# Editing a minibinder against a cyanobacterial DUF4351 protein

The binder covers a largely helical surface of a DUF4351 domain-containing protein from Cyanophyceae, where leucines, valines and aromatic side chains lie among glycines, alanines and polar residues. All structures and effects on binding described here come from computational prediction, not from experiment.

Target sequence: MAKTLISRDLLQHWLNENVRHAHERGVETGKRQGFKDGQQAGAAFVLQILLEQRLGVLDADLHRWIAELSLSQLCALAVHLPQVTTPADLYAWLKQA

Starting binder, 63 residues: SRPFYRALSLKLKAYQGTDSREEKIRNAREALDIIDREIAAGKPSPEVGGKYGAFQILLAAAL

The binder has three helices, and the third makes most of the contacts. Its Ile57 sits among target Ala43, Val46, Leu47, Leu74, Cys75 and Ala78, while its Gln56 hydrogen-bonds to target Gln39. Binder Ile39, Pro44, Val48 and Tyr52 gather around target Phe35.

Each variant is made from the running best, initially the starting binder, and compared with it. Edits always name binder residues.

## 1. Tyr52Ser, Gly53Gln and Leu58Tyr

With these three edits in helix 3, predicted affinity is far lower. Beforehand, Tyr52 rests on target Phe35, Gly53 lies close to target Gln39, Gly42 and Ala43, and Leu58 meets target Val46. The variant cannot be placed reliably on the target. Losing an aromatic ring and crowding two interface positions could all contribute, but their effects cannot be separated. The edits are dropped.

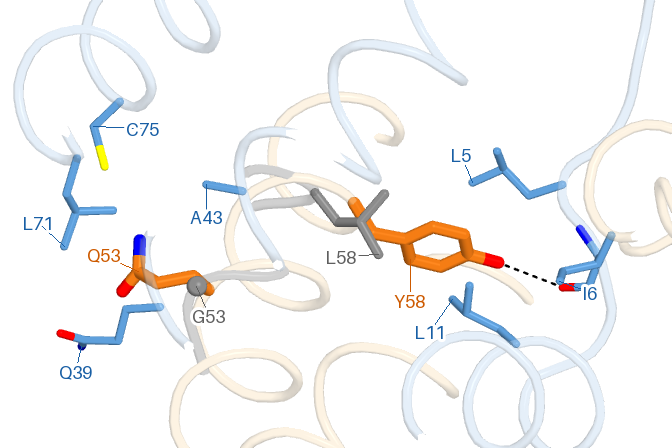
Gly53Gln and Leu58Tyr with target residues including Leu11, Gln39 and Ala43; old side chains are gray, new ones orange and target residues blue. The close-ups each come from a single predicted structure, whose polar contacts are dashed; the text goes by what most predictions agree on, which may be fewer bonds.

## 2. Tyr52Phe

Tyr52Phe is predicted to be very harmful and is discarded. The new ring still lies against target Phe35, but the binder shifts position. Only a hydroxyl has been removed, which suggests that it matters here, although the contacts do not reveal why.

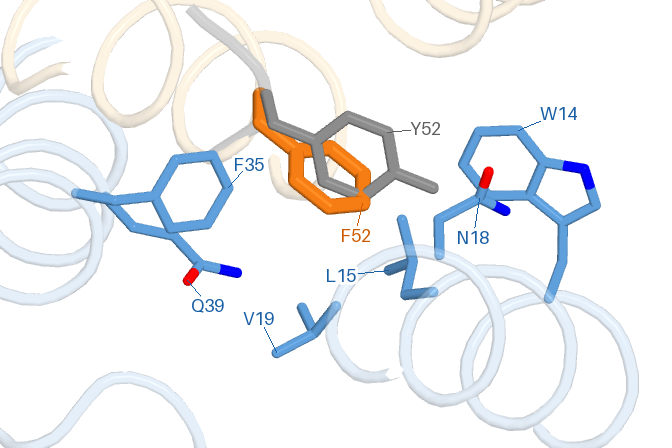
Tyr52Phe near target Phe35 and Gln39, with the old binder laid onto the new pose.

## 3. Tyr5Ala

Predicted affinity is essentially unchanged by Tyr5Ala. In helix 1, the tyrosine leans on target Phe45, whereas alanine has no lasting partner. That aromatic contact appears dispensable. With no gain, the running best keeps Tyr5.

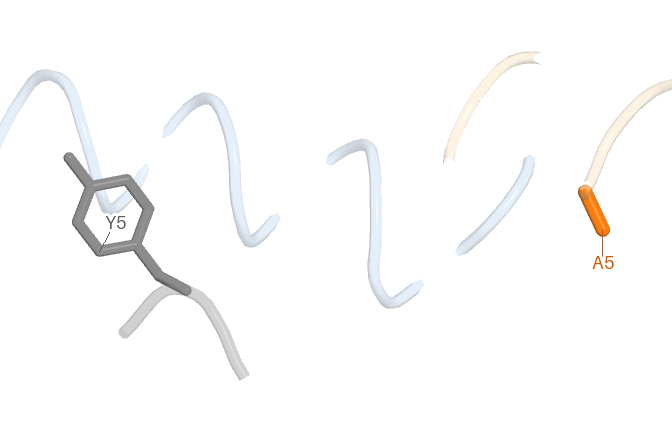
Tyr5Ala, with the old binder laid onto the new pose and no target residue close enough to draw.

## 4. Ala61Trp

Ala61Trp gives lower predicted affinity. Near the end of helix 3, alanine only grazes target Leu50, Ala78 and Leu81, while tryptophan presses against both leucines. The hydrophobic chemistry matches, but the large ring may be hard to accommodate without disturbing the helix's fit. Ala61 stays.

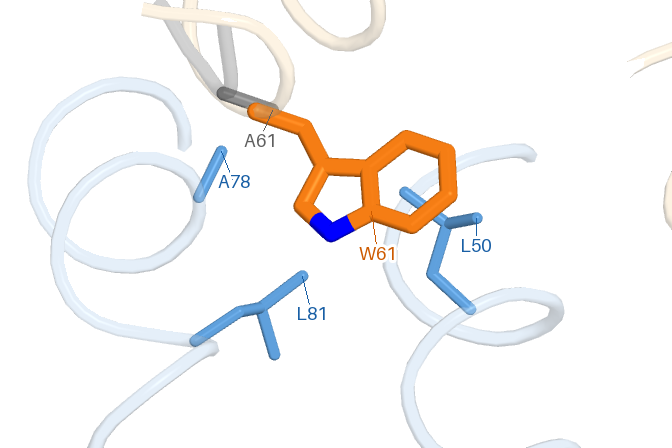
Ala61Trp beside target Leu50, Ala78 and Leu81.

## 5. Asn27Gln, Glu47Gly and Gly50Leu

Together, these edits are predicted to be harmless but no help. In helix 2, Gln27 brushes target Arg8, where asparagine had no regular contact. In helix 3, Gly47 retains only a trace of glutamate's contact with target Val19. Leu50 rests on target Gly42, replacing the glycine's backbone hydrogen bond to target Gly38. Gains and losses might cancel, and none of the edits is kept.

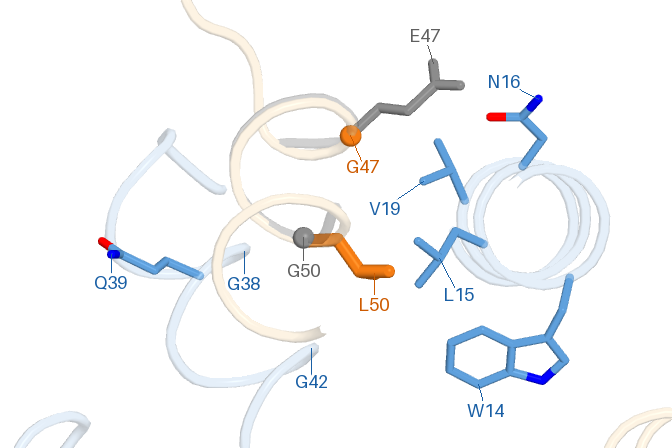
Gly50Leu and Glu47Gly with target residues including Val19, Gly38 and Gly42.

## 6. Leu8Tyr

Leu8Tyr leaves predicted affinity about where it was. The binder's pose moves, yet neither side chain at this helix 1 position engages the target consistently, which probably explains the indifference. Leu8 remains.

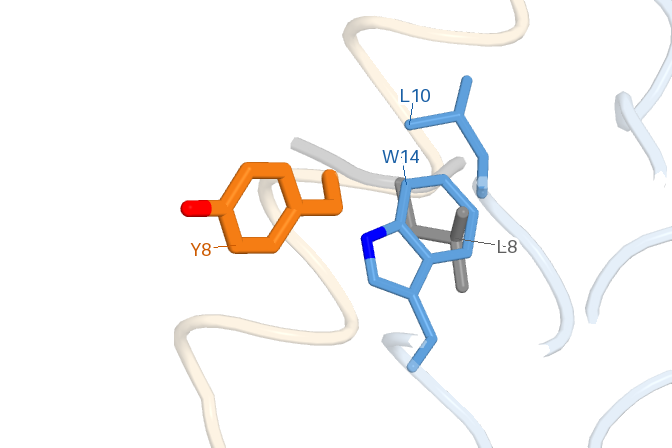
Leu8Tyr with target Leu10 and Trp14.

## 7. Leu12Met

The prediction for Leu12Met, also in helix 1, is neutral. Leucine skims target Leu11 and Ile49, and the flexible methionine settles more fully against Ile49. Trading one hydrophobic side chain for another seems to add little, and the edit is not adopted.

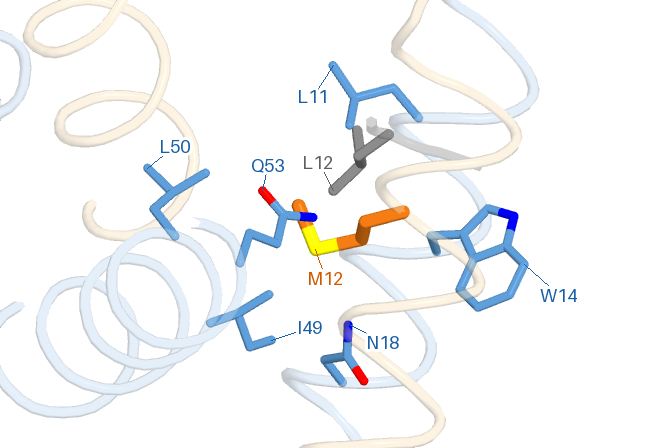
Leu12Met with target residues including Leu11 and Ile49.

## 8. Pro44Asn

Predicted affinity is higher with Pro44Asn, and this variant becomes the running best. Both proline and asparagine, in the loop before helix 3, lie against target Phe35. Elsewhere, the backbone hydrogen bond from binder Gly50 to target Gly38 disappears. The contacts do not explain the gain, though removing proline's ring constraint may let the loop settle more comfortably.

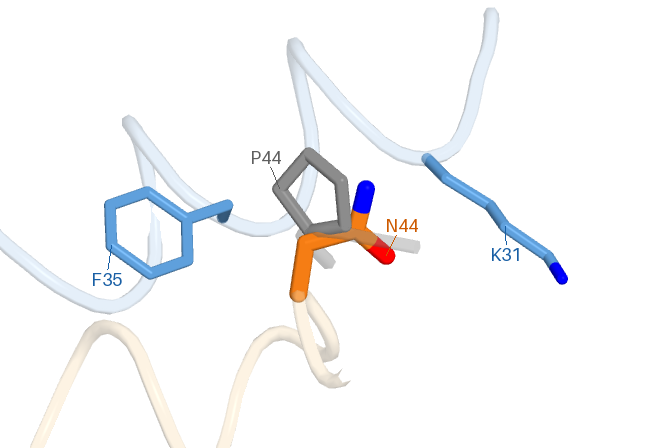
Pro44Asn near target Lys31 and Phe35.

## 9. Ala14Glu, Ala54Phe and Ala61Val

This combination is predicted to be helpful, and all three edits pass into the running best. Position 14, in helix 1, has no stable target contact before or after. In helix 3, Ala54 only lightly meets target Leu11, Gly42, Ala43 and Val46, whereas Phe54 nestles against Leu11, Trp14 and Val46. Val61 bears on target Ala78, which alanine merely grazed.

The pose shifts and the Gly50 backbone hydrogen bond returns. Binder Tyr5, Leu12 and Val48 lose their packing against target Phe45, Ile49 and Phe35, respectively. Filling a hydrophobic hollow with Phe54 is a plausible source of the gain, but this variant does not isolate it.

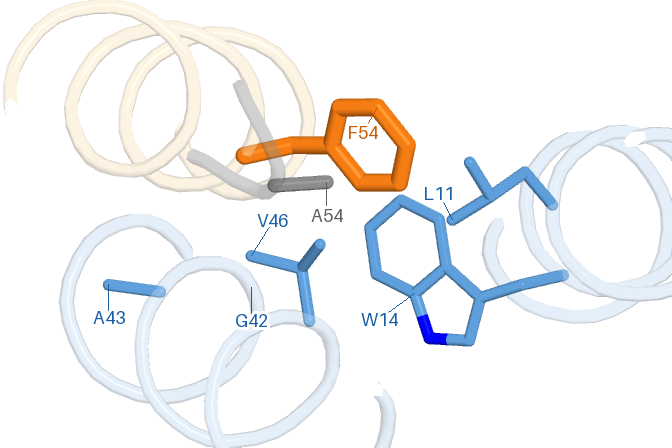
Ala54Phe among target residues including Leu11, Trp14 and Val46.

## 10. Gly50Tyr

Gly50Tyr makes no clear difference to predicted affinity. In place of glycine's backbone hydrogen bond to target Gly38, the tyrosine spreads over Gly38, Ala41, Gly42 and Phe45. Binder Val48 also regains target Phe35, and binder Val61 reaches target Leu50. There is apparently room for a large side chain, but no net reward, so Gly50 is retained.

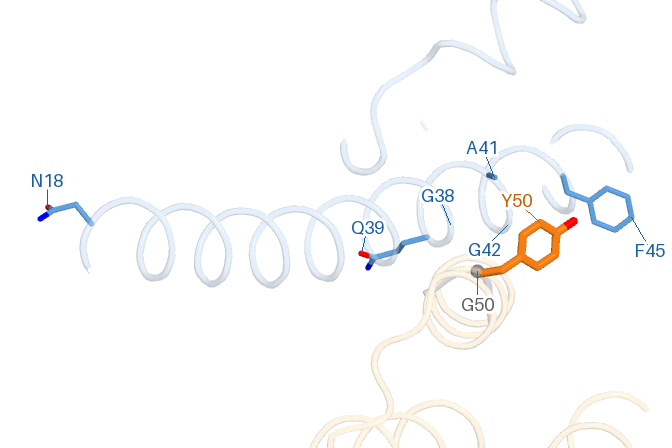
Gly50Tyr with target residues including Gly38, Ala41, Gly42 and Phe45.

## 11. Val61Ala

Restoring alanine with Val61Ala is predicted to be helpful, giving a new running best. Valine's firm contact with target Ala78 gives way to light touches on Leu50, Ala78 and Leu81, and the Gly50 backbone hydrogen bond is lost again.

Alanine has now outperformed both tryptophan and valine, suggesting that this spot suits a small residue. Alanine also favors helices more than branched valine does. The gain in variant 9 therefore seems to come from Glu14, Phe54 or both.

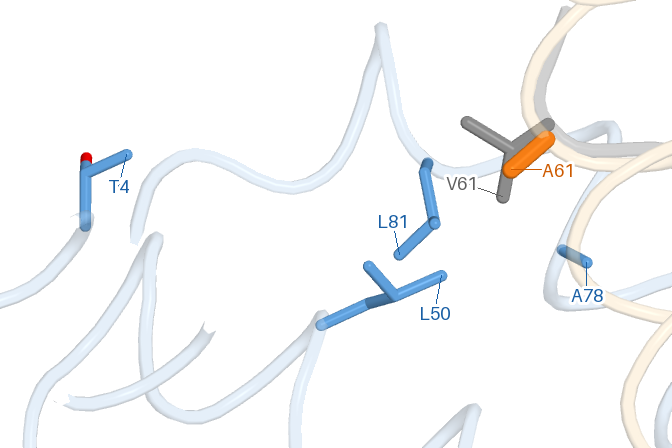
Val61Ala near target Leu50, Ala78 and Leu81.

## 12. Lys13Arg

Lys13Arg is predicted to be harmless, without improving anything. The helix 1 lysine lies along target Gln12, while arginine keeps the positive charge but finds no steady partner. The contact seems to count for little, and Lys13 stays.

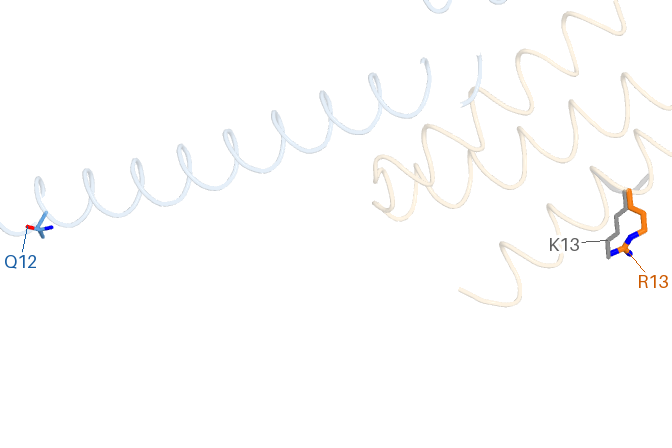
Lys13Arg beside target Gln12.

## 13. Tyr5Ser

With Tyr5Ser, predicted affinity holds roughly level. Tyr5 no longer has a consistent target contact in the running best, and serine makes none either. As with alanine earlier, the ring appears unnecessary. The edit is left out.

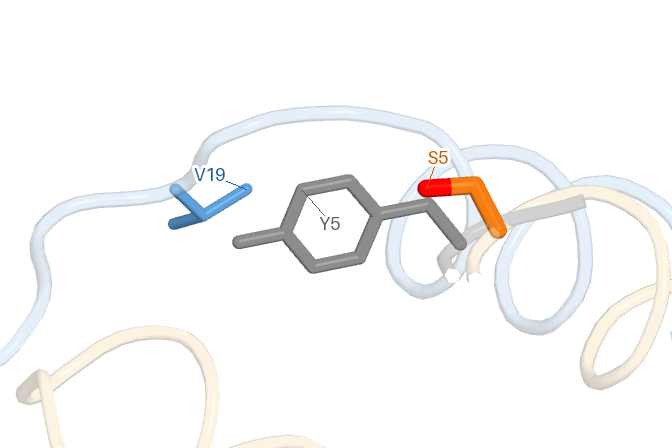
Tyr5Ser with target Val19.

## 14. Gly53Asn

Predicted affinity is much lower with Gly53Asn, which is rejected. Gly53 faces target Gln39, Gly42 and Ala43, and with asparagine there, no dependable binding pose emerges. The helices probably approach too closely to admit this side chain. Such crowding could also have affected variant 1, which had glutamine here.

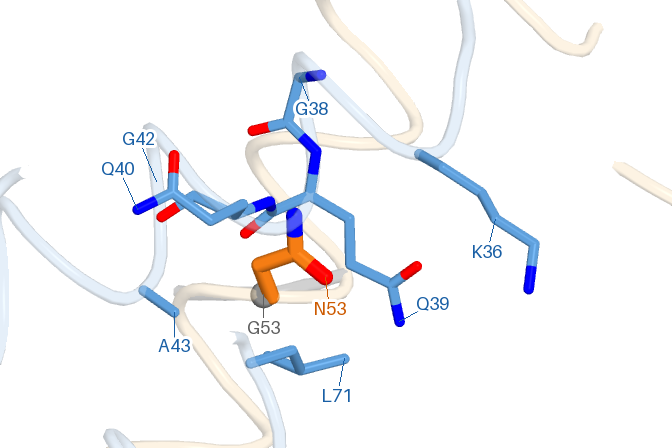
Gly53Asn near target Gln39, Gly42 and Ala43, with the variant laid onto the earlier design's pose.

## 15. Glu47Asn

Glu47Asn has no appreciable effect on predicted affinity. Near the start of helix 3, glutamate brushes target Asn18 and asparagine brushes target Val19. The negative charge seems unimportant at this edge of the interface, and Glu47 remains.

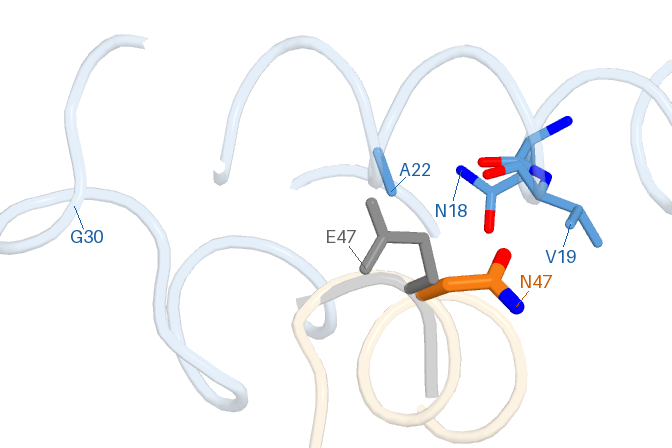
Glu47Asn with target residues including Asn18 and Val19.

## 16. Ala60Leu

Predicted affinity is about the same with Ala60Leu. Late in helix 3, alanine just reaches target Cys75, Ala78 and Val79, while leucine sits firmly on Cys75 and Val79. Binder Tyr52 and Gln56 also gain packing against target Gln39 and Cys75, respectively. The added contact brings no evident benefit, so the edit is not carried forward.

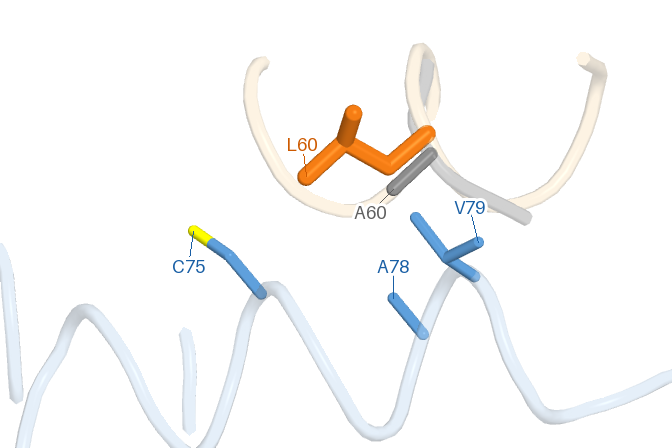
Ala60Leu beside target Cys75, Ala78 and Val79.

## The resulting design

The overall best is variant 11, which differs from the start by Ala14Glu, Pro44Asn and Ala54Phe. Its predicted affinity is far higher than the starting binder's, and its interface is modelled with confidence.

Final sequence: SRPFYRALSLKLKEYQGTDSREEKIRNAREALDIIDREIAAGKNSPEVGGKYGFFQILLAAAL

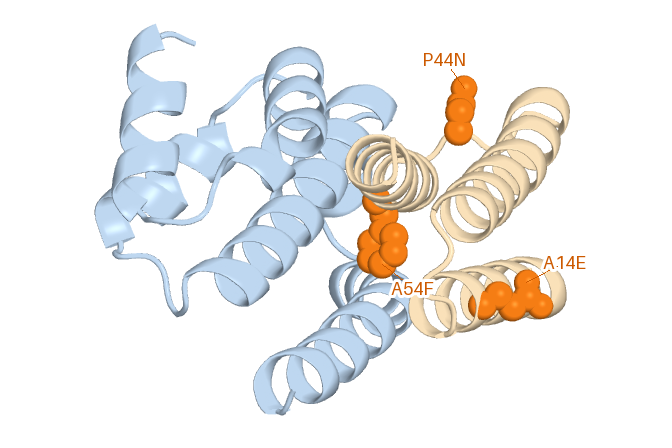
The whole final complex, with the target pale blue, the binder pale orange and side chains that differ from the start shown as orange spheres.

## What this target wants from a binder

The predictions favor a closely fitted helix 3 with hydrophobic anchors. Binder Ile57 occupies the patch formed by target Ala43, Val46, Leu47, Leu74, Cys75 and Ala78. Binder Phe54 meets target Leu11, Trp14, Leu15 and Val46, supported by Phe55 on Leu15 and Leu58 on Val46. Phe54 is the likelier contributor to the gain it shares with Glu14, though neither is tested alone.

Around target Phe35, the predictions favor tyrosine over phenylalanine at binder position 52 and asparagine over proline at 44, with Ile39 adding hydrophobic contact. Binder Gln56 hydrogen-bonds to target Gln39, and Lys51 to the backbone of target Leu15. Helix 1 adds a hydrogen bond from Ser9 to target Gln12 and packing from Leu12 on target Leu11, Gln12 and Leu15. These hydrogen-bonding side chains, like Ile57, are never edited, so their value is inferred from the modelled structure.

The predictions argue against replacing Gly53, enlarging Ala61 or removing the Tyr52 hydroxyl. Binder positions 5, 8, 12, 13, 47, 50 and 60 tolerate the substitutions tried, and the Gly50 backbone hydrogen bond appears optional. Extra contact alone does not raise predicted affinity: the favored design pairs large hydrophobic side chains at 54 and 57 with small residues at 53 and 61.